# Tuning a minibinder against a C-type lectin

The starting design is a 94-residue minibinder that lays its fourth strand along a strand of the target and rests its second helix alongside. The target is C-type lectin domain family 4 member F-like, from Branchiostoma, and the sequence used may be a single domain of that protein. Nothing here has been assayed: all structures and all effects on binding are a model's predictions.

Target sequence: MGKCYRFSVDRKPYNESRATCHEEGGRLATVKNNETHNFLANHVRATTKAHTWIGLSDQETEGLWVWDDGTLRVGDGFWGTKEPNGGTRENCVHIYPDKDYRWNDSTCPSSYYYICEI

Starting design: SNFLKKLLPEMDKLVENVGDKPLKRTLTNPKTKKTTTYEISVKRDENGKPVGSIQKTDDKGKVTEYIIPAPGDILEALRRVMRSRVKYLVNRDQ

The predicted pose of the binder on its target:
């Protein structure tokens, strides 16, 4: 497919991260299969070992998770144990080192590393 | 356009020879005279699996690295990197 990823060296809030990826002609990473999840998680595990935004949020409608490409999330996803658990206050999703680099929902203004896909 | 065509014969060698010297090419915008350097390589990740790497260096020396999970996709990834547009632009030149 030719898809490639930029792993940021800076930290930004979710919406600023998303805007940065869009300015580069891409989007925050969409993680729709095992292979993509493992690739991104392993890279973060080998480099920053830190919270890293991916392009999934329910900011518009609580409980309705939407990828940055505008598609709805389908399937079980790659949530960490007991996630998502943040209710109406934690509407943005990141790779979470403490949960084996699976997904966690967190407050969107938090400043994390981020992954752009192009 | 001619830049990508010149890379085609070297791509198979790059994929076959993981860890070899990067392919490095500098492009100059004829209107602005600004340069962009692309370094293309195949590296091994932390598990020994080959992945592609494109490093883009702009005229101010800022380096941006793009990682390609499938090394066979490097040329298509390079086309995307070279054609990226700012803010909501549709990819019309693909």
């Amino acid at each position: 497919m030719g898809k490639c990823y930029r792993f940021s060296v800076d930290r930004k809030p979710y919406n600023e991260s998303r805007a940065t990826c869009h300015e580069e002609g891409g989007r925050l990473a969409t993680v729709k299969n095992n292979e993509t999840h493992n690739f991104l998680a392993n890279h973060v595990r080998a480099t920053t070992k830190a919270h890293t935004w991916i392009g999934l949020s329910d900011q518009e409608t609580e409980g309705l998770w939407v990828w940055d490409d505008g598609t709805l999330r389908v399937g079980d996803g790659f949530w960490g144990t007991k996630e998502p658990n943040g209710g109406t206050r934690e509407n943005c999703v990141h790779i979470y080192p403490d949960k084996d680099y699976r997904w966690n929902d967190s407050t969107c203004p938090s400043s994390y590393y981020y992954i752009c896909e192009i | 356009s001619n830049f990508l065509k010149k890379l085609l014969p070297e791509m198979d060698k790059l994929v076959e020879n993981v860890g070899d010297k990067p392919l490095k090419r500098t492009l100059t915008n004829p209107k602005t005279k600004k340069t962009t350097t692309y370094e293309i390589s195949v590296k091994r990740d932390e598990n020994g699996k080959p992945v592609g790497s494109i490093q883009k260096t702009d005229d101010k020396g800022k380096v941006t690295e793009y990682i390609i999970p499938a090394p066979g996709d490097i040329l298509e990834a390079l086309r995307r990197v070279m054609r990226s547009r700012v803010k909501y632009l549709v990819n019309r030149d693909q």

On the binder's strand, Ile67 forms a backbone hydrogen bond with target Tyr5 and leans against target Phe7 and Phe39. Binder Pro69 meets the same aromatic patch, while binder Tyr66 covers target Cys4, Arg6 and Ile118. The helix reaches the target's N-terminal residues and the backbone of its Glu24.

Each trial mutates the best design so far, called the incumbent, and is judged against it. Mutations are carried forward only when the variant improves on the incumbent.

## The paired strand and its surroundings

Trial 1 makes I67V/P69T, and the variant's predicted hold on the target is far looser than the incumbent's. Binder Ile67 and Pro69 together cover target Tyr5, Phe7 and Phe39, whereas the variant cannot be placed reliably. Valine is shorter and threonine more polar, so poorer coverage of these rings is a plausible cause, though the two mutations cannot be separated.

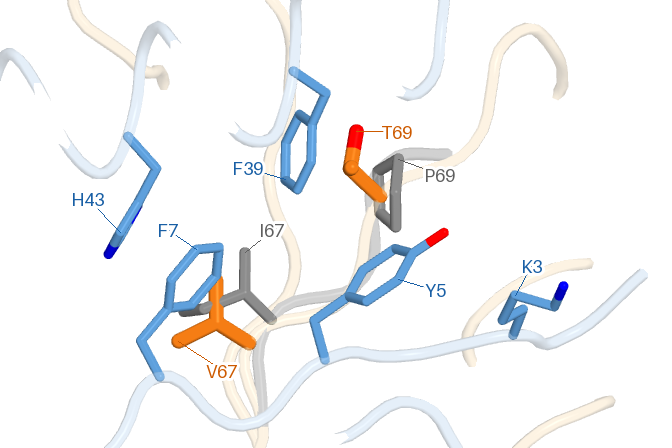
I67V/P69T laid onto the incumbent's pose near target Tyr5, Phe7 and Phe39, with old side chains gray, new ones orange and target residues blue. Here and below, any dashes link polar atoms that lie close in one sampled model; only those that persist from model to model count as bonds in the text.

Trial 2, Y66P/R80K/V81R, is a large regression in computed binding. In the incumbent, Tyr66 lies on target Cys4, Arg6 and Ile118, Arg80 hydrogen-bonds to the backbone of target Met1, and Val81 grazes target Cys4. No dependable arrangement emerges for the variant. Proline removes the aromatic ring and a backbone NH, which could disrupt the strand, but the helix mutations may also contribute.

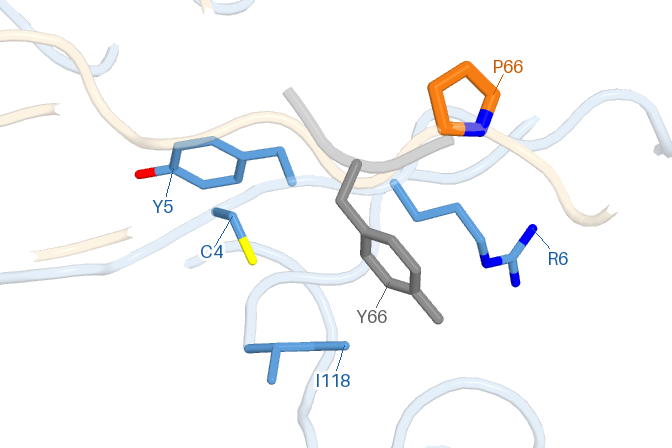
Y66P laid onto the incumbent's pose beside target Cys4, Tyr5, Arg6 and Ile118.

In trial 3, the G48N variant is expected to bind about as well as the incumbent. Position 48, on the binder's third strand, makes no lasting target contact as either glycine or asparagine, which fits the neutral result. Glycine stays.

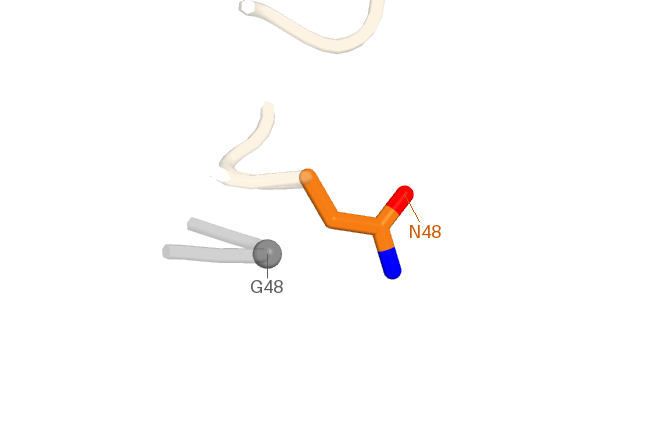
G48N, with no target residue near enough to draw.

With Y66F/R80F in trial 4, modelled binding gets worse. Binder Phe66 keeps the contacts of the tyrosine. Binder Phe80 still touches target Gly2, but gives up target Ile118 and the hydrogen bond to target Met1, which its side chain cannot form. The binder shifts, and its Glu76 leaves target Gly2. The visible losses lie on the helix, although a cost from removing the tyrosine hydroxyl cannot be excluded.

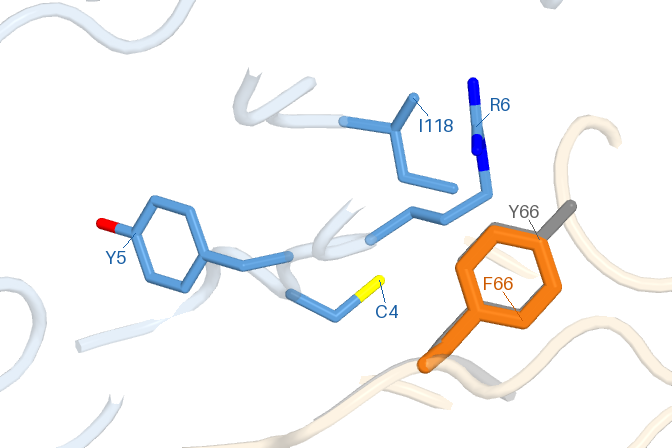
Y66F beside target Cys4, Tyr5, Arg6 and Ile118.

Trial 5 makes P69E alone, and the predicted hold is far looser. The ring of binder Pro69 sits against target Tyr5 and Phe39, and with glutamate there the complex has no trustworthy geometry. This isolates position 69. The likely explanation is that the aromatic surface suits a compact, rigid, nonpolar ring and offers a carboxylate little in return for shedding water.

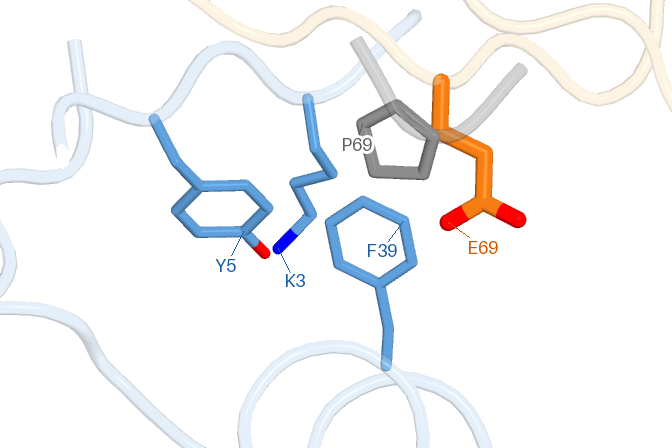
P69E beside target Lys3, Tyr5 and Phe39.

Trial 6, E46V/P69D/K87H, registers as a large predicted regression. Binder Asp69 keeps target Phe39 and gains a backbone hydrogen bond with target Lys3, but loses target Tyr5. Binder Val46 only brushes target Ala46, where glutamate rested, and His87 lacks the lysine's faint contacts. The binder moves, bringing its Val51 onto target Phe39 while its Asp73, Glu76 and Arg80 lose contacts at the target's N-terminus. The result is consistent with trial 5, though the other mutations may share the blame.

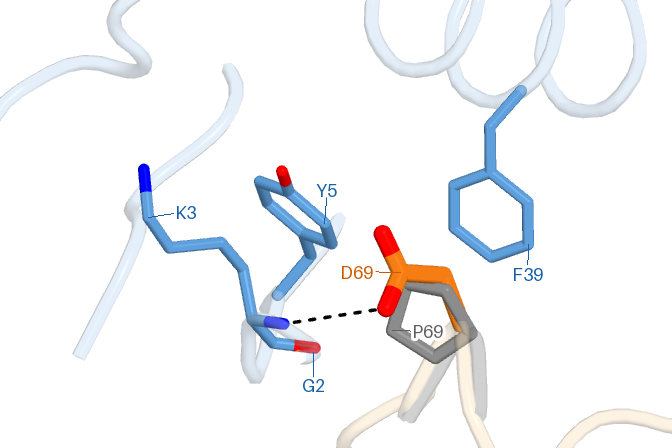
P69D beside target Gly2, Lys3, Tyr5 and Phe39.

## Positions behind the contact surface

In trial 7, the K13E/I74G/N91R variant is expected to bind better. None of these binder positions touches the target steadily, before or after, yet the pose changes. Binder Lys49 gains a salt bridge with target Glu35, and the backbone of binder Gly72 hydrogen-bonds to the same residue. Binder Asp73 also comes near Glu35, despite their like charges. Meanwhile binder Glu46 leaves target Ala46, and binder Asp73 and Glu76 leave target Gly2.

Glycine at 74 may let the binder's loop settle differently, but no single mutation can be credited. All three pass into the new incumbent.

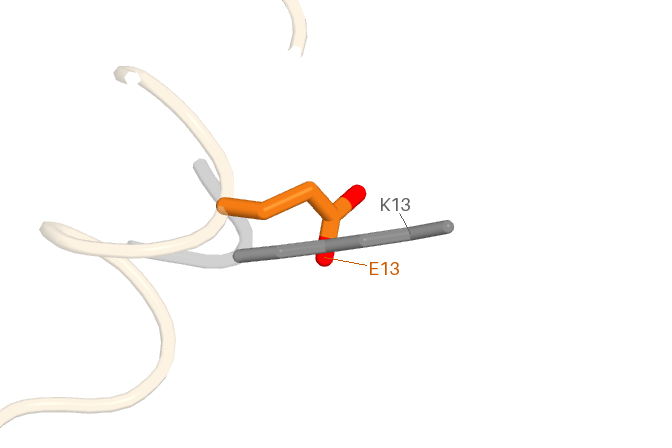
K13E, with no target residue near enough to draw.

With S53T in trial 8, computed binding gets better. Neither serine nor threonine at this site on the binder's third strand keeps contact with the target, so the contacts do not explain the gain. Threonine generally favors strands and may steady the binder's own sheet. S53T is carried forward.

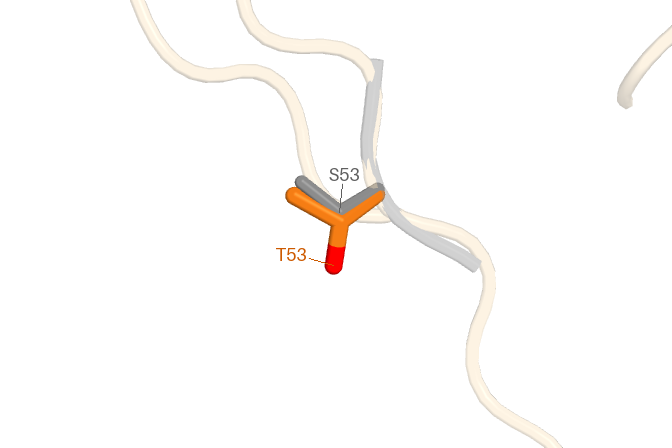
S53T, with no target residue within drawing range.

## The strand, the loop and the flanking helix

Trial 9 makes K49R/E65Y/P69E, and the predicted hold is far looser than the incumbent's. Beforehand, binder Lys49 pairs with target Glu35, binder Glu65 skims target Tyr5 and Arg6, and binder Pro69 occupies the aromatic patch. Afterward, no reliable placement is found. P69E was very damaging alone and could account for this result, so little is learned about its companions.

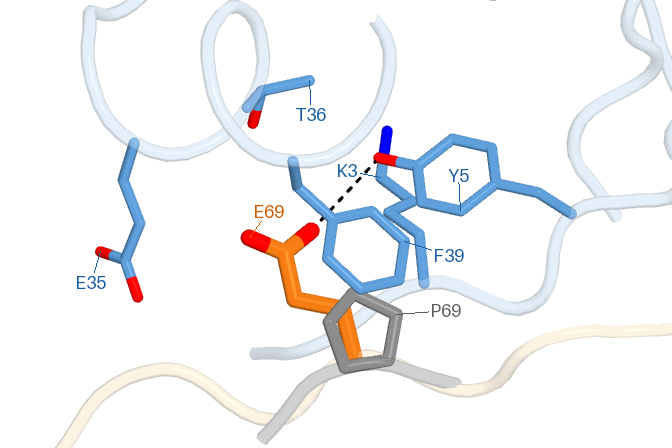
P69E near target Lys3, Tyr5, Glu35 and Phe39.

Trial 10, N47R/Y66H/Y88L, is a large step back in modelled binding. Binder His66 retains target Cys4 but loses target Arg6 and Ile118. Binder Tyr88 lies against target Ile118 and hydrogen-bonds to the backbone of target Glu24, and leucine does neither. Binder position 47 remains marginal, and a new contact between binder Pro71 and target Gly2 does not compensate. Both tyrosine replacements withdraw from Ile118, suggesting that this surface needs large side chains over it.

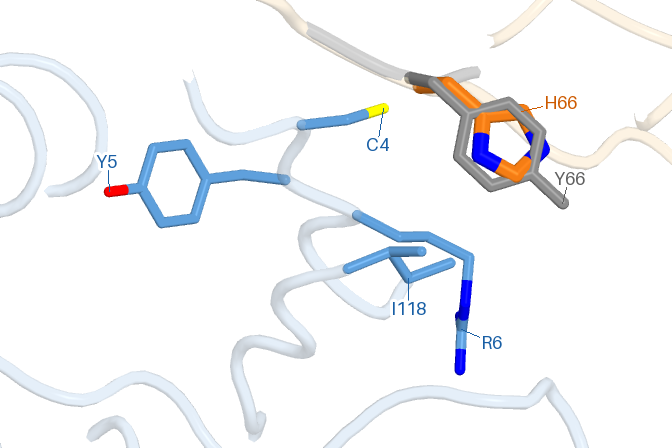
Y66H beside target Cys4, Tyr5, Arg6 and Ile118.

In trial 11, the D73E variant is expected to bind worse. Binder Asp73 sits close to the negatively charged target Glu35, whereas Glu73 has no persistent target contact. Separating like charges should ordinarily help, so the contacts leave this result unexplained. Perhaps the shorter aspartate better supports the shape of the loop.

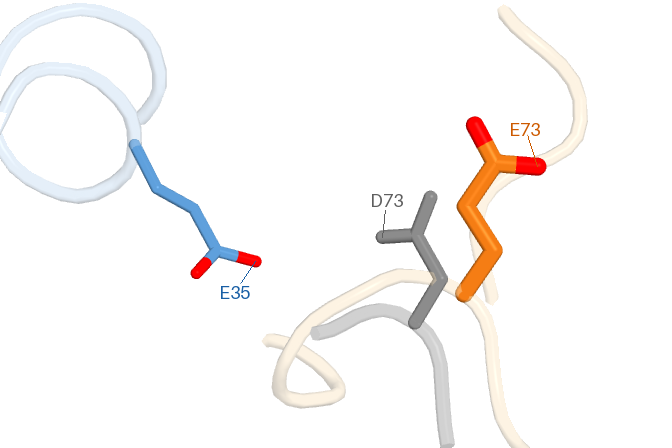
D73E with target Glu35.

With V81G in trial 12, predicted binding gets much worse. Binder Val81 rests on target Gly2, which glycine scarcely reaches. Binder Arg85 gains contacts with target Gly2 and Lys3, but the salt bridge from binder Lys49 to target Glu35 disappears. Glycine removes nonpolar bulk and tends to destabilize helices, and either effect could underlie the loss.

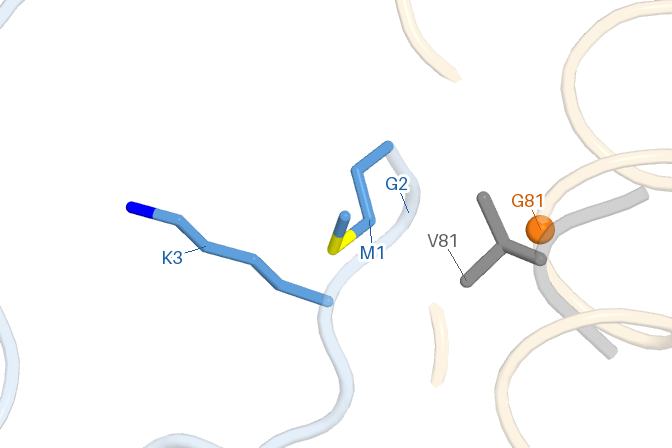
V81G beside target Met1, Gly2 and Lys3.

Trial 13 makes V81R/R85K/Y88S, and the computed hold is far looser. These positions line one face of the binder's helix: Val81 meets target Gly2, Arg85 lies across target Cys4 and Ile118, and Tyr88 reaches target Ile118 and Glu24. The variant has no credible docked position. Adding a long, charged side chain at 81 while shortening the others probably spoils the fit, though each mutation's share is unknown.

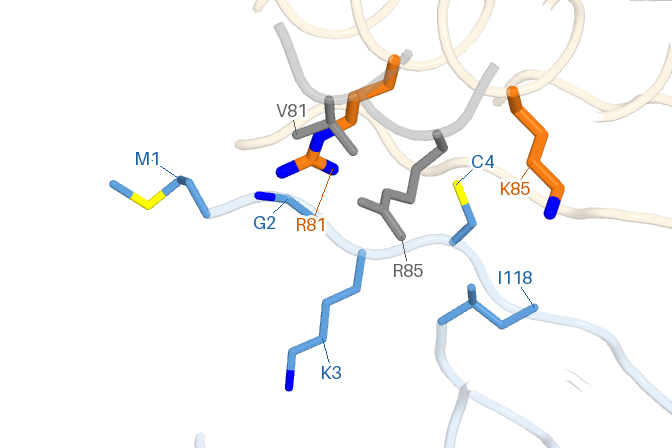
V81R/R85K near target Gly2, Lys3, Cys4 and Ile118.

## The two faces of the paired strand

Trial 14, I67W/D73E/V81I, is a large predicted regression. Binder Ile67 faces target Phe7 and Phe39, but Trp67 instead occupies the surface formed by target Cys4, Tyr5, Arg6 and Ile118. Binder Tyr66 leaves Cys4 and Arg6 to pair with the backbone of target Phe7, and binder Ile68 takes over the hydrogen bond to target Tyr5. The strand has apparently slipped in register, perhaps because tryptophan is too large for the isoleucine's site. Binder Ile81 still meets target Gly2, while D73E, unfavorable alone, may add to the loss.

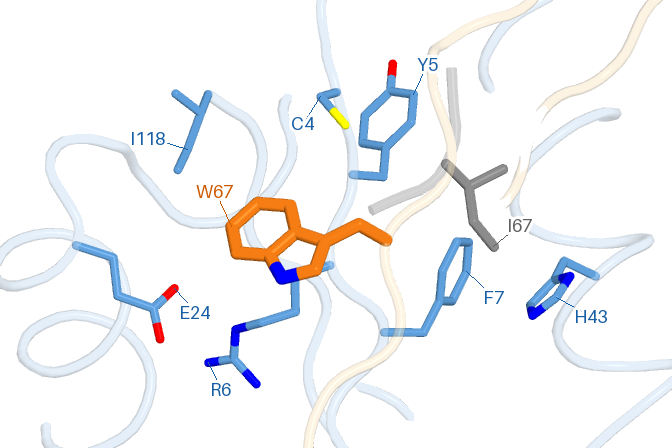
I67W among target Cys4, Tyr5, Arg6, Phe7 and Ile118.

In trial 15, the Y66W/I68M variant is expected to bind better. Binder Trp66 keeps target Cys4, Arg6 and Ile118 and extends to target Tyr5, Glu24 and Cys116. Binder Met68 touches target Cys4, as isoleucine did. On the helix, binder Tyr88 and Arg92 gain hydrogen bonds to the backbones of target Gly25 and Glu23, respectively. The broad indole plausibly fills this surface more fully, although the methionine's contribution is not isolated. Both mutations join the incumbent.

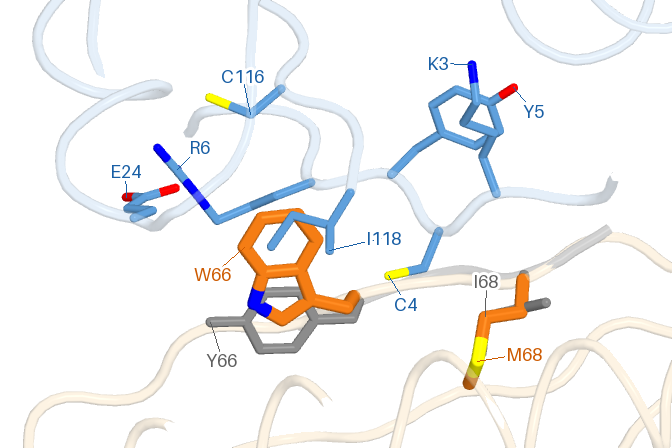
Y66W/I68M among target Cys4, Arg6, Glu24, Cys116 and Ile118.

With I67V/M68F/P71L in trial 16, modelled binding gets worse. Binder Val67 preserves the backbone hydrogen bond but loses the isoleucine's packing against target Tyr5 and His43. Binder Phe68 stays on target Cys4. Binder Leu71 presses against target Glu35, which proline only grazed, and Glu35 loses its salt bridge with binder Lys49. Binder Trp66 also parts from target Glu24. Thinner packing and crowding near Glu35 are both possible causes, and the incumbent stands.

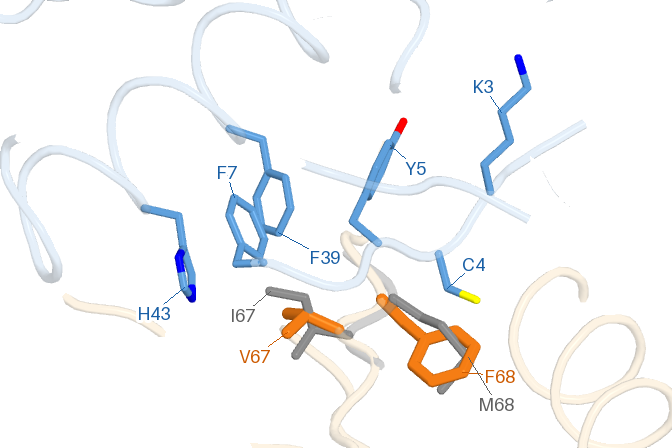
I67V/M68F near target Cys4, Tyr5, Phe7, Phe39 and His43.

## The assembled interface

The best design is the incumbent from trial 15, carrying K13E/S53T/Y66W/I68M/I74G/N91R. It is predicted to bind far better than the starting design, and its interface is modelled with confidence.

Final design: SNFLKKLLPEMDELVENVGDKPLKRTLTNPKTKKTTTYEISVKRDENGKPVGTIQKTDDKGKVTEWIMPAPGDGLEALRRVMRSRVKYLVRRDQ

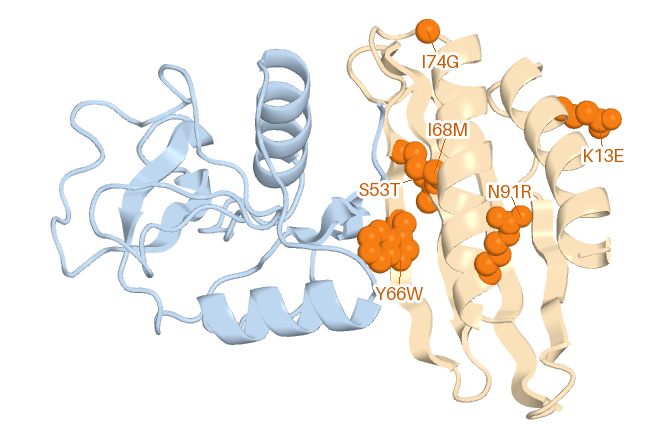
The whole final complex, with the target pale blue, the binder pale orange and side chains that differ from the start as orange spheres.

The predictions favor a binder strand paired with the backbone of target Tyr5, with different side chains on its two faces. Toward the target's aromatic patch of Tyr5, Phe7 and Phe39, they favor isoleucine at binder position 67 and proline at 69. Toward target Cys4, Arg6 and Ile118, they favor a large aromatic at 66, best seen as tryptophan together with methionine at 68.

On the binder's helix, the preferred arrangement puts Val81 against target Gly2, gathers Arg85, Tyr88 and Leu89 around target Ile118, and lets Tyr88 and Arg92 hydrogen-bond to the target backbone from Glu23 to Gly25. Binder Lys49 and the backbone of binder Gly72 supply partners for target Glu35. Positions outside the interface matter too, as binder Thr53 shows.

The clearest things to avoid, each predicted to weaken binding on its own, are glutamate at binder position 69, glycine at 81 and, less severely, glutamate at 73. Combined mutations also argue, less directly, against smaller side chains at 66 and 88, valine or tryptophan at 67, other polar residues at 69, and arginine at 81.